# Fitting an antibody to an arginine-studded helix of sulfite reductase

An arginine asks two things of a binding partner: its charged tip needs polar company, while its long stem is greasy. This site on a sulfite reductase from Hyphomicrobiaceae posed that problem several times over, on a short helix that mixes arginines with hydrophobic residues.

Target sequence: MPNIITANLLRTGDVVYFAGLNNWVREIGDATVAKDKDELSELEKTAQRDVESQRVISVYAMDVELVDGRPEPRSVRERIRAALGPSV

Starting antibody Fv: VH: EVQLVESGGGLVQPGGSLRLSCAASGFTDKLLLMNWVRQAPGKGLEWVSYIIGNSKYTYYADSVKGRFTISRDNAKNSLYLQMNSLRAEDTAVYYCARINIFRYEGDFVFLFDYWGQGTLVTVSS VL: DIVMTQSPLSLPVTPGEPASISCRSSQSLLDYGGLDYLDWYLQKPGQSPQLLIYLVSKRFSGVPDRFSGSGSGTDFTLKISRVEAEDVGVYYCMQHGEDFTFGQGTRLEIK

In silico complex, binder last:
Amino acid sequence: MPNIITANLLRTGDVVYFAGLNNWVREIGDATVAKDKDELSELEKTAQRDVESQRVISVYAMDVELVDGRPEPRSVRERIRAALGPSV
Amino acid sequence: EVQLVESGGGLVQPGGSLRLSCAASGFTDKLLLMNWVRQAPGKGLEWVSYIIGNSKYTYYADSVKGRFTISRDNAKNSLYLQMNSLRAEDTAVYYCARINIFRYEGDFVFLFDYWGQGTLVTVSS
Amino acid sequence: DIVMTQSPLSLPVTPGEPASISCRSSQSLLDYGGLDYLDWYLQKPGQSPQLLIYLVSKRFSGVPDRFSGSGSGTDFTLKISRVEAEDVGVYYCMQHGEDFTFGQGTRLEIK
Repeated sequence: MPNIITANLLRTGDVVYFAGLNNWVREIGDATVAKDKDELSELEKTAQRDVESQRVISVYAMDVELVDGRPEPRSVRERIRAALGPSV
Repeated sequence: EVQLVESGGGLVQPGGSLRLSCAASGFTDKLLLMNWVRQAPGKGLEWVSYIIGNSKYTYYADSVKGRFTISRDNAKNSLYLQMNSLRAEDTAVYYCARINIFRYEGDFVFLFDYWGQGTLVTVSS
Repeated sequence: DIVMTQSPLSLPVTPGEPASISCRSSQSLLDYGGLDYLDWYLQKPGQSPQLLIYLVSKRFSGVPDRFSGSGSGTDFTLKISRVEAEDVGVYYCMQHGEDFTFGQGTRLEIK
């Protein structure tokens, strides 16, 4: 059950995905994937260290499907966030 | 004056093909999430496929995957459904429908707010 | 593929009495973030569907408080505390945890 970490930028509301310390990306396919619960726990701890410095909010883990090794959203909500970016 | 108008339905033999079109007019906002939804005679709603405005994401119900292809032409505000290898169970009225997406109390809200009149597809010998 | 199963499929009700509609999914709709992606729609005769409840229990703007939703995971319920004549139509649950899937519909009718 692969997971990634997503959030919104505080200032713009832009949808971003965690890809390492100081590296929140706009493209879901570039996000760092946690393949199991232990990896997710480590990824969450690492992402939490960036919250204040990168000014992100609403940080949470989301389920993904791997297509050619790249994460893709599974739910309609997350597909829309990935495709449309910040909400109106 | 807001309209979604489907066309291209008709009678077709099993194994045949049809291409449905949906023309959108009168919309002042983006058509961000467009859908085909079908309703077999006397039955409920069945989602068939959707496409997101940037065409990066297309998705299909398992019952049509591999046989149907959704596409759109944003310059013409048009949505298409190419239906191949048609089967009797594909017989239905096919609706073009828009999902409106907006935030309400911090959550995304999904609303099928505009539907076309439907176009009938009959798959029969 | 997620299958949504509603019961009952037909629901005759005397005005003023309560109504309850069940919706069951073939797999959990709960994501890692704790959200169940389950909405309820009403299709009144001759009209397009309208949103009643989103994310299991949240009433959409303008929906009377006699409508309530509950449940989690795989089992969800829509309740109408006192049915009114304007509530007639077909009620659909819909999941968007993976694509869109509607339940079969529950036709609510006045006896």

Every structure and outcome here was computed, with predicted interfaces standing in for assays. H: and L: mark the antibody's heavy and light chains, each numbered sequentially, and unprefixed residues belong to the target. Each trial mutated the parent, meaning the best design so far.

## Trial 1: L:E98Y

L:E98, in CDR-L3, had no assignable contacts because the starting antibody could not be placed reliably. The predicted consequence of L:E98Y was a large gain in binding, and the variant became the parent. The tyrosine lay against R74 and S75, just before the helix, probably offering that loop a broad surface that glutamate lacked.

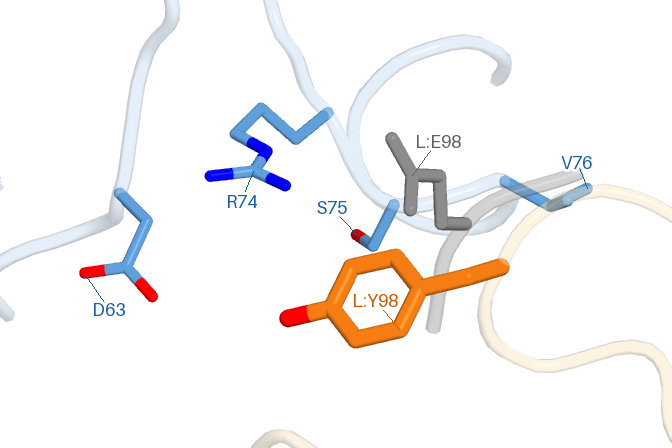
L:E98Y beside D63, R74, S75 and V76, with the old side chain gray, the new one orange and target residues blue. Throughout, dashed lines are the polar contacts of just the one model drawn; the text counts only contacts that most of the models share.

## Trial 2: H:Y57F/H:Y59F

In CDR-H2, H:Y57 rested on A83 and H:Y59 on R79. Under H:Y57F/H:Y59F, predicted affinity fell sharply. No trustworthy pose remained. Only two hydroxyls had gone, so at least one presumably mattered, though the packing contacts did not show which or why.

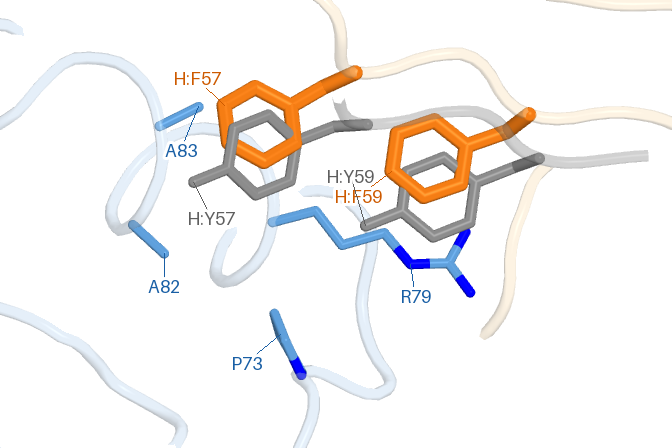
H:Y57F/H:Y59F with P73, R79, A82 and A83.

## Trial 3: H:F108V

H:F108, in CDR-H3, touched I80, R81 and V88. H:F108V strongly destabilized the modelled complex, leaving no dependable pose. Valine was probably too short to span the helix and the target's tail.

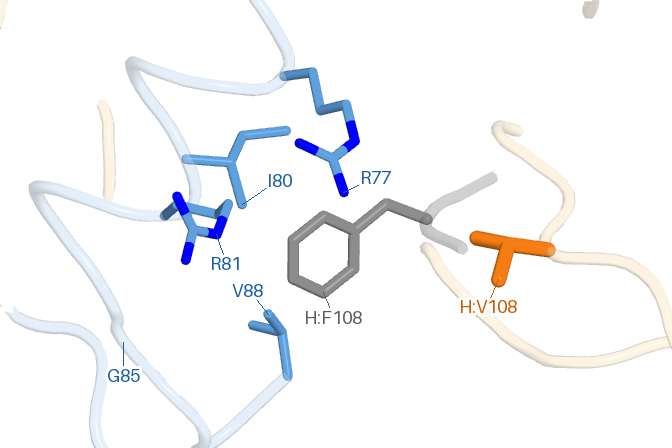
H:F108V, laid onto the parent's pose, with R77, I80, R81, G85 and V88.

## Trial 4: H:F110Y

Nearby, H:F110 sat against V76, R77 and I80. With H:F110Y, the antibody was expected to bind more avidly, and the mutation was carried forward. Tyrosine kept all three partners, and H:F108 now reached R77 too. The hydroxyl may have suited the arginine's polar surroundings, though it made no identified hydrogen bond.

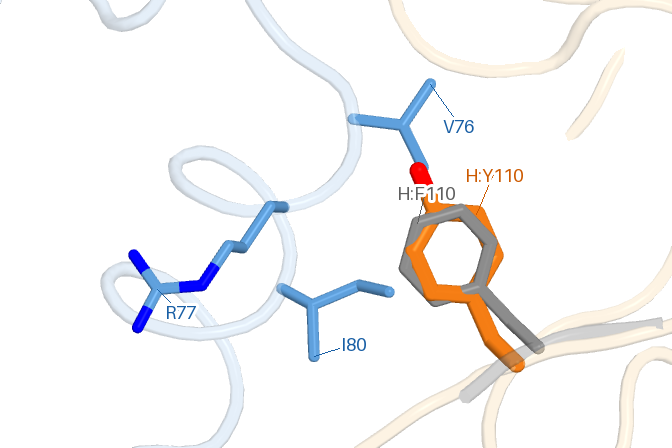
H:F110Y with V76, R77 and I80.

## Trial 5: L:D99H

L:D99, in CDR-L3, formed a salt bridge with R79. What L:D99H produced was weaker predicted binding. Histidine still hydrogen-bonded to R79, as H:Y59 now did, while other packing shifted and H:I101 lost V88. Neutral hydrogen bonds apparently could not replace the charge pair.

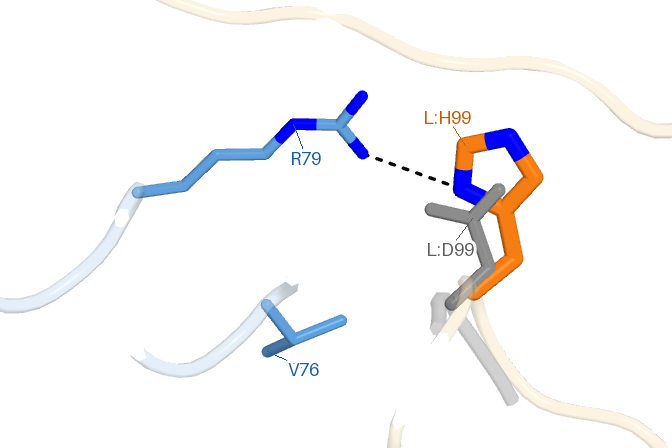
L:D99H with V76 and R79.

## Trial 6: H:I52D

H:I52, in CDR-H2, nestled among R79, I80, A83 and L84. H:I52D amounted to a major downgrade in computed binding. Aspartate kept only A83, and H:Y50 lost its hydrogen bond to R79, although new ones to R77 appeared elsewhere. Burying a charge in this greasy patch was probably costly.

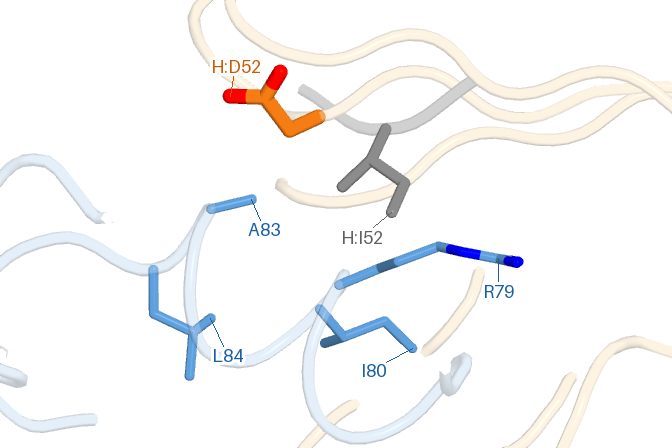
H:I52D with R79, I80, A83 and L84.

## Trial 7: H:I52L

H:I52L put an isomer of isoleucine against the same patch. It made little difference to predicted complex formation, and the parent stayed. Leucine held R79, I80 and A83 but missed L84. Hydrophobic bulk seemed to matter more than exact branching.

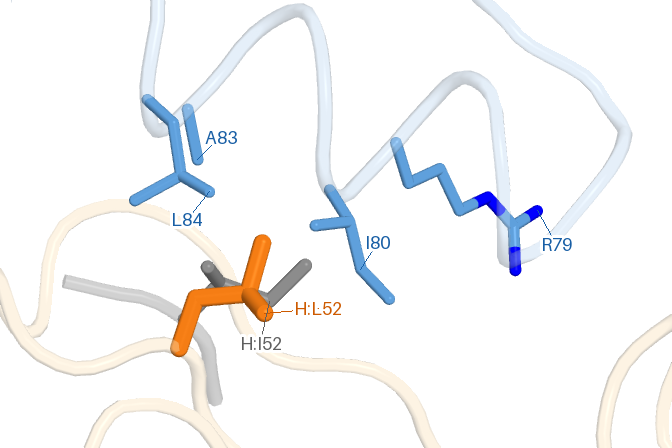
H:I52L with R79, I80, A83 and L84.

## Trial 8: H:Y110N

The parent's H:Y110 covered V76, R77 and I80. Under H:Y110N, modelled affinity dropped steeply. Asparagine reached only I80, suggesting that a small polar group could not stand in for the ring.

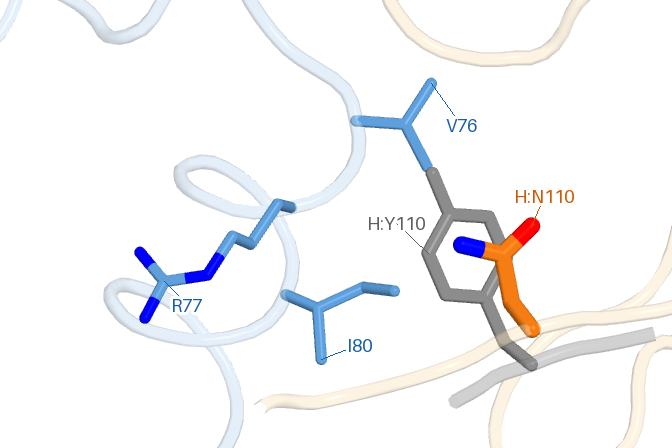
H:Y110N with V76, R77 and I80.

## Trial 9: H:R103E/L:G97Y

H:R103, in CDR-H3, just grazed V88, while L:G97, in CDR-L3, shared a backbone-to-backbone hydrogen bond with V76. H:R103E/L:G97Y stabilized the predicted complex, and both mutations entered the parent.

H:E103 had no lasting target contact, L:Y97 kept the backbone bond, and L:Y98 gained a hydrogen bond to D63. Less positive charge near an arginine-rich site might have helped, as might a stiffer CDR-L3, but neither mutation was tested alone.

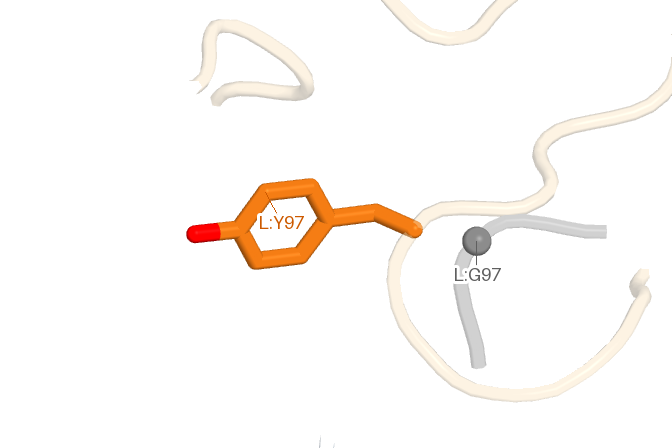
L:G97Y, with no target residue close enough to be drawn.

## Trial 10: H:F108Y

H:F108 now lay against R77, I80, R81 and V88. With H:F108Y, the antibody was predicted to bind less avidly, so phenylalanine stayed. Tyrosine touched only S87 and V88, having left the helix. Unlike H:110, this position seemed to accommodate a hydroxyl poorly.

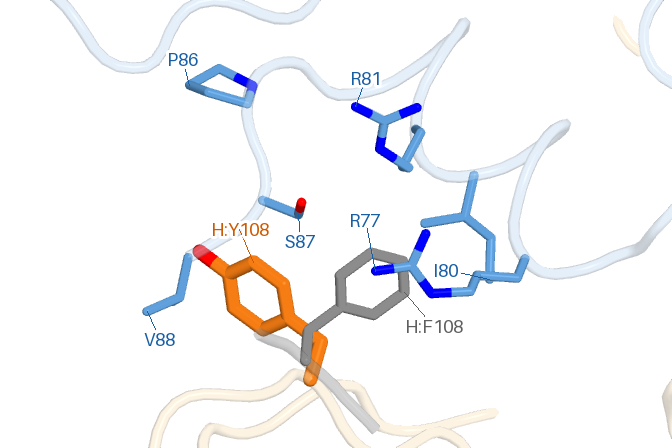
H:F108Y with R77, I80, R81, P86, S87 and V88.

## Trial 11: H:Y110L

H:Y110L placed an aliphatic side chain where the ring met V76, R77 and I80. The result was weaker computed binding. Leucine retained V76 and I80 but not R77, and H:L32 lost L84. Hydrophobicity apparently did part of the job, while the arginine preferred a flat ring.

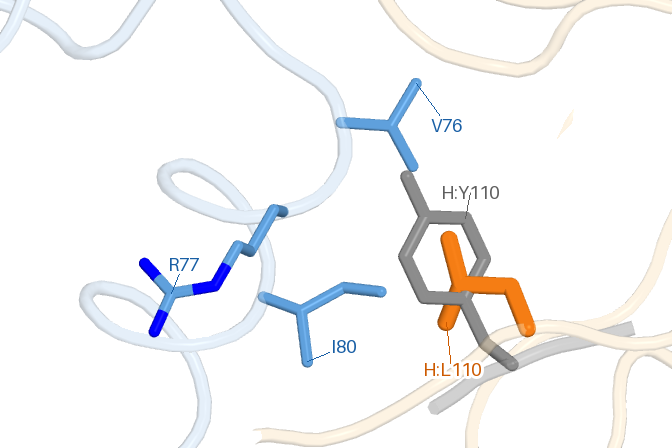
H:Y110L with V76, R77 and I80.

## Trial 12: L:Y98R

L:Y98 leaned on R74 and S75 and hydrogen-bonded to D63. L:Y98R was a severe downgrade to predicted binding, with no credible pose. Arginine could in principle have paired with D63, but both charged residues tried here left the antibody unplaced, suggesting a need for the neutral ring.

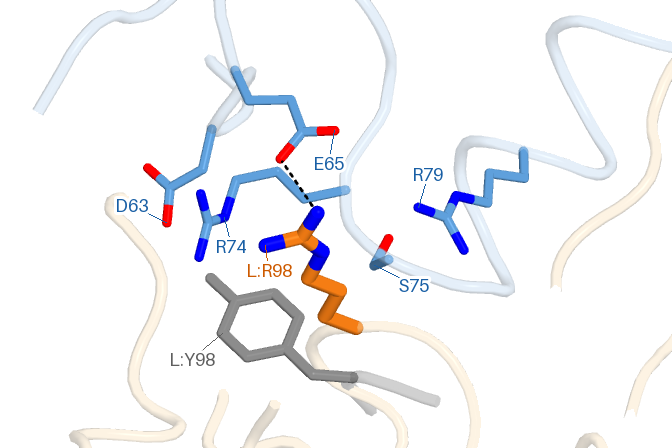
L:Y98R with D63, E65, R74, S75 and R79.

## Trial 13: H:Y57L

H:Y57 had A83 as its only partner. For modelled complex formation, H:Y57L meant a large loss. Leucine still touched A83, but H:F108 lost R77 and R81, while H:Y110 gained a hydrogen bond to the R77 backbone. The tyrosine may have helped set the docking angle, a role its own contact did not reveal.

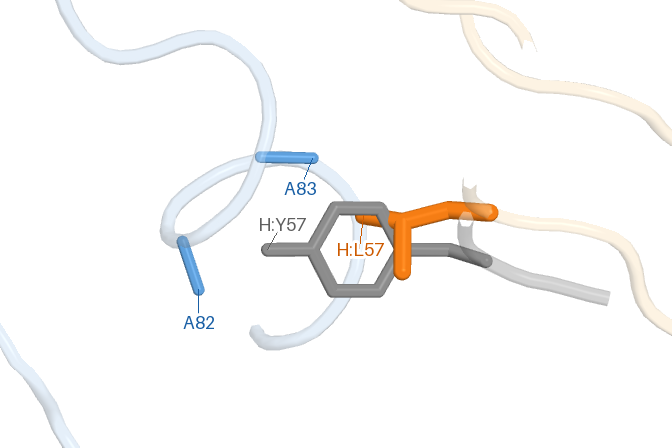
H:Y57L with A82 and A83.

## Trial 14: H:Y50D

H:Y50, in CDR-H2, hydrogen-bonded to R79. Under H:Y50D, predicted affinity declined. Aspartate made no consistent target contact, and H:I101 lost I80. The charge suited an arginine, but the side chain was probably too short to reach it.

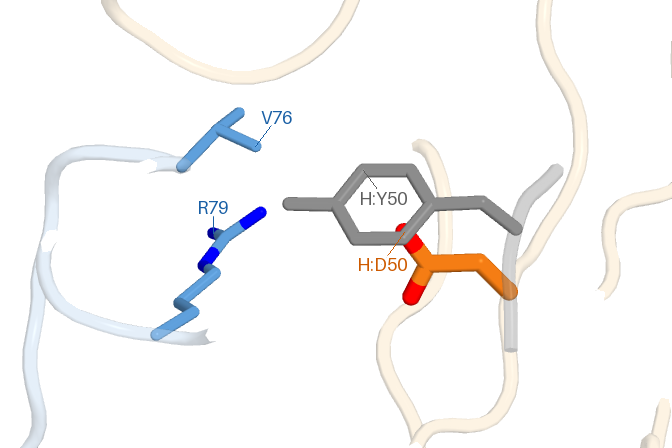
H:Y50D with V76 and R79.

## Trial 15: H:Y110E/L:Y32L

H:Y110 covered V76, R77 and I80, and L:Y32, in CDR-L1, rested on Y60. H:Y110E/L:Y32L greatly destabilized the computed complex.

Glutamate kept V76 and formed a salt bridge with R77 but lost I80, and H:D107 lost its own bridge to R77. L:L32 fell out of steady contact, and the CDR-L3 backbone bonded to R77 instead of V76. Losing either ring could have contributed.

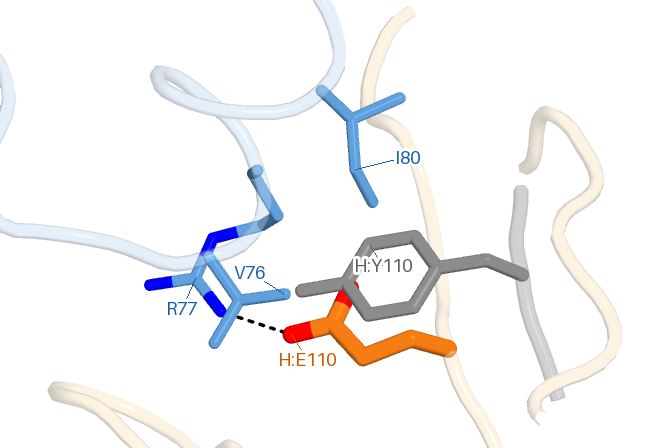
H:Y110E with V76, R77 and I80.

## Trial 16: H:D107Y

In the parent, H:D107 of CDR-H3 formed a salt bridge with R77. With H:D107Y, the antibody was expected to hold the target less tightly. Tyrosine merely brushed R77, so the lost charge pair was the likely cost.

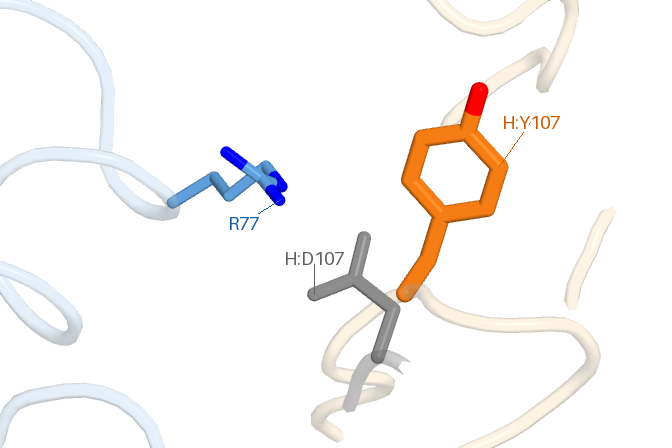
H:D107Y with R77.

## Trial 17: H:Y110D

H:Y110D changed only the ring that lay across V76, R77 and I80. It produced far weaker predicted binding. Like glutamate, aspartate touched V76 and paired with R77 but missed I80. A salt bridge apparently could not repay the lost aromatic packing.

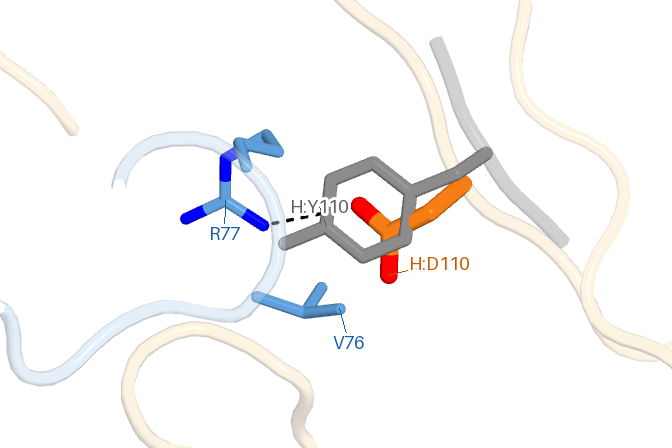
H:Y110D, with the parent laid onto the new pose, beside V76 and R77.

## The resulting design

The best design came from trial 9 and carried H:R103E/H:F110Y/L:G97Y/L:E98Y. It had a confidently modelled interface and was predicted to bind far better than the start.

Final sequence: VH: EVQLVESGGGLVQPGGSLRLSCAASGFTDKLLLMNWVRQAPGKGLEWVSYIIGNSKYTYYADSVKGRFTISRDNAKNSLYLQMNSLRAEDTAVYYCARINIFEYEGDFVYLFDYWGQGTLVTVSS VL: DIVMTQSPLSLPVTPGEPASISCRSSQSLLDYGGLDYLDWYLQKPGQSPQLLIYLVSKRFSGVPDRFSGSGSGTDFTLKISRVEAEDVGVYYCMQHYYDFTFGQGTRLEIK

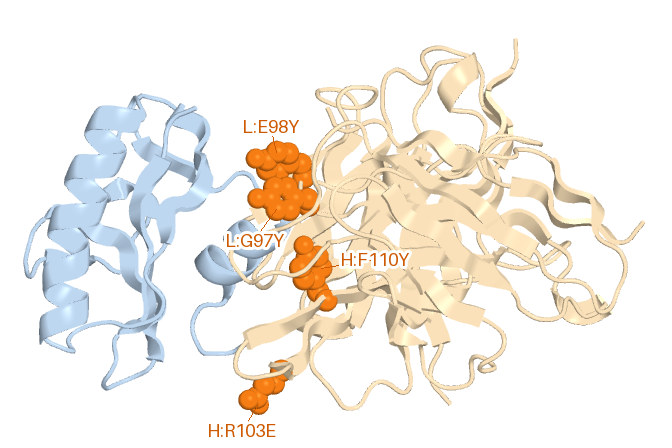
The whole final complex, with the target pale blue, the antibody pale orange and side chains that differ from the start as orange spheres.

## What this target wants

The predictions favored hydrophobic cover for the helix face around I80. That meant isoleucine or leucine at H:52, phenylalanine at H:108, and an aromatic ring at H:110, where tyrosine did best. Tyrosine was also preferred at L:98, against R74, S75 and D63, and at H:57, beside A83. H:Y59 packed against R79 but was never tested alone.

The arginines were best served at both stem and tip. Rings lay along them, H:D107 paired with R77, L:D99 paired with R79, and H:Y50 added a hydrogen bond to R79.

The models argued against removing those two aspartates, shrinking the rings, adding a hydroxyl at H:108 or placing a charge at L:98. They also disfavored acids at H:50, H:52 and H:110: a nearby arginine was not reason enough to give up a side chain that already fitted.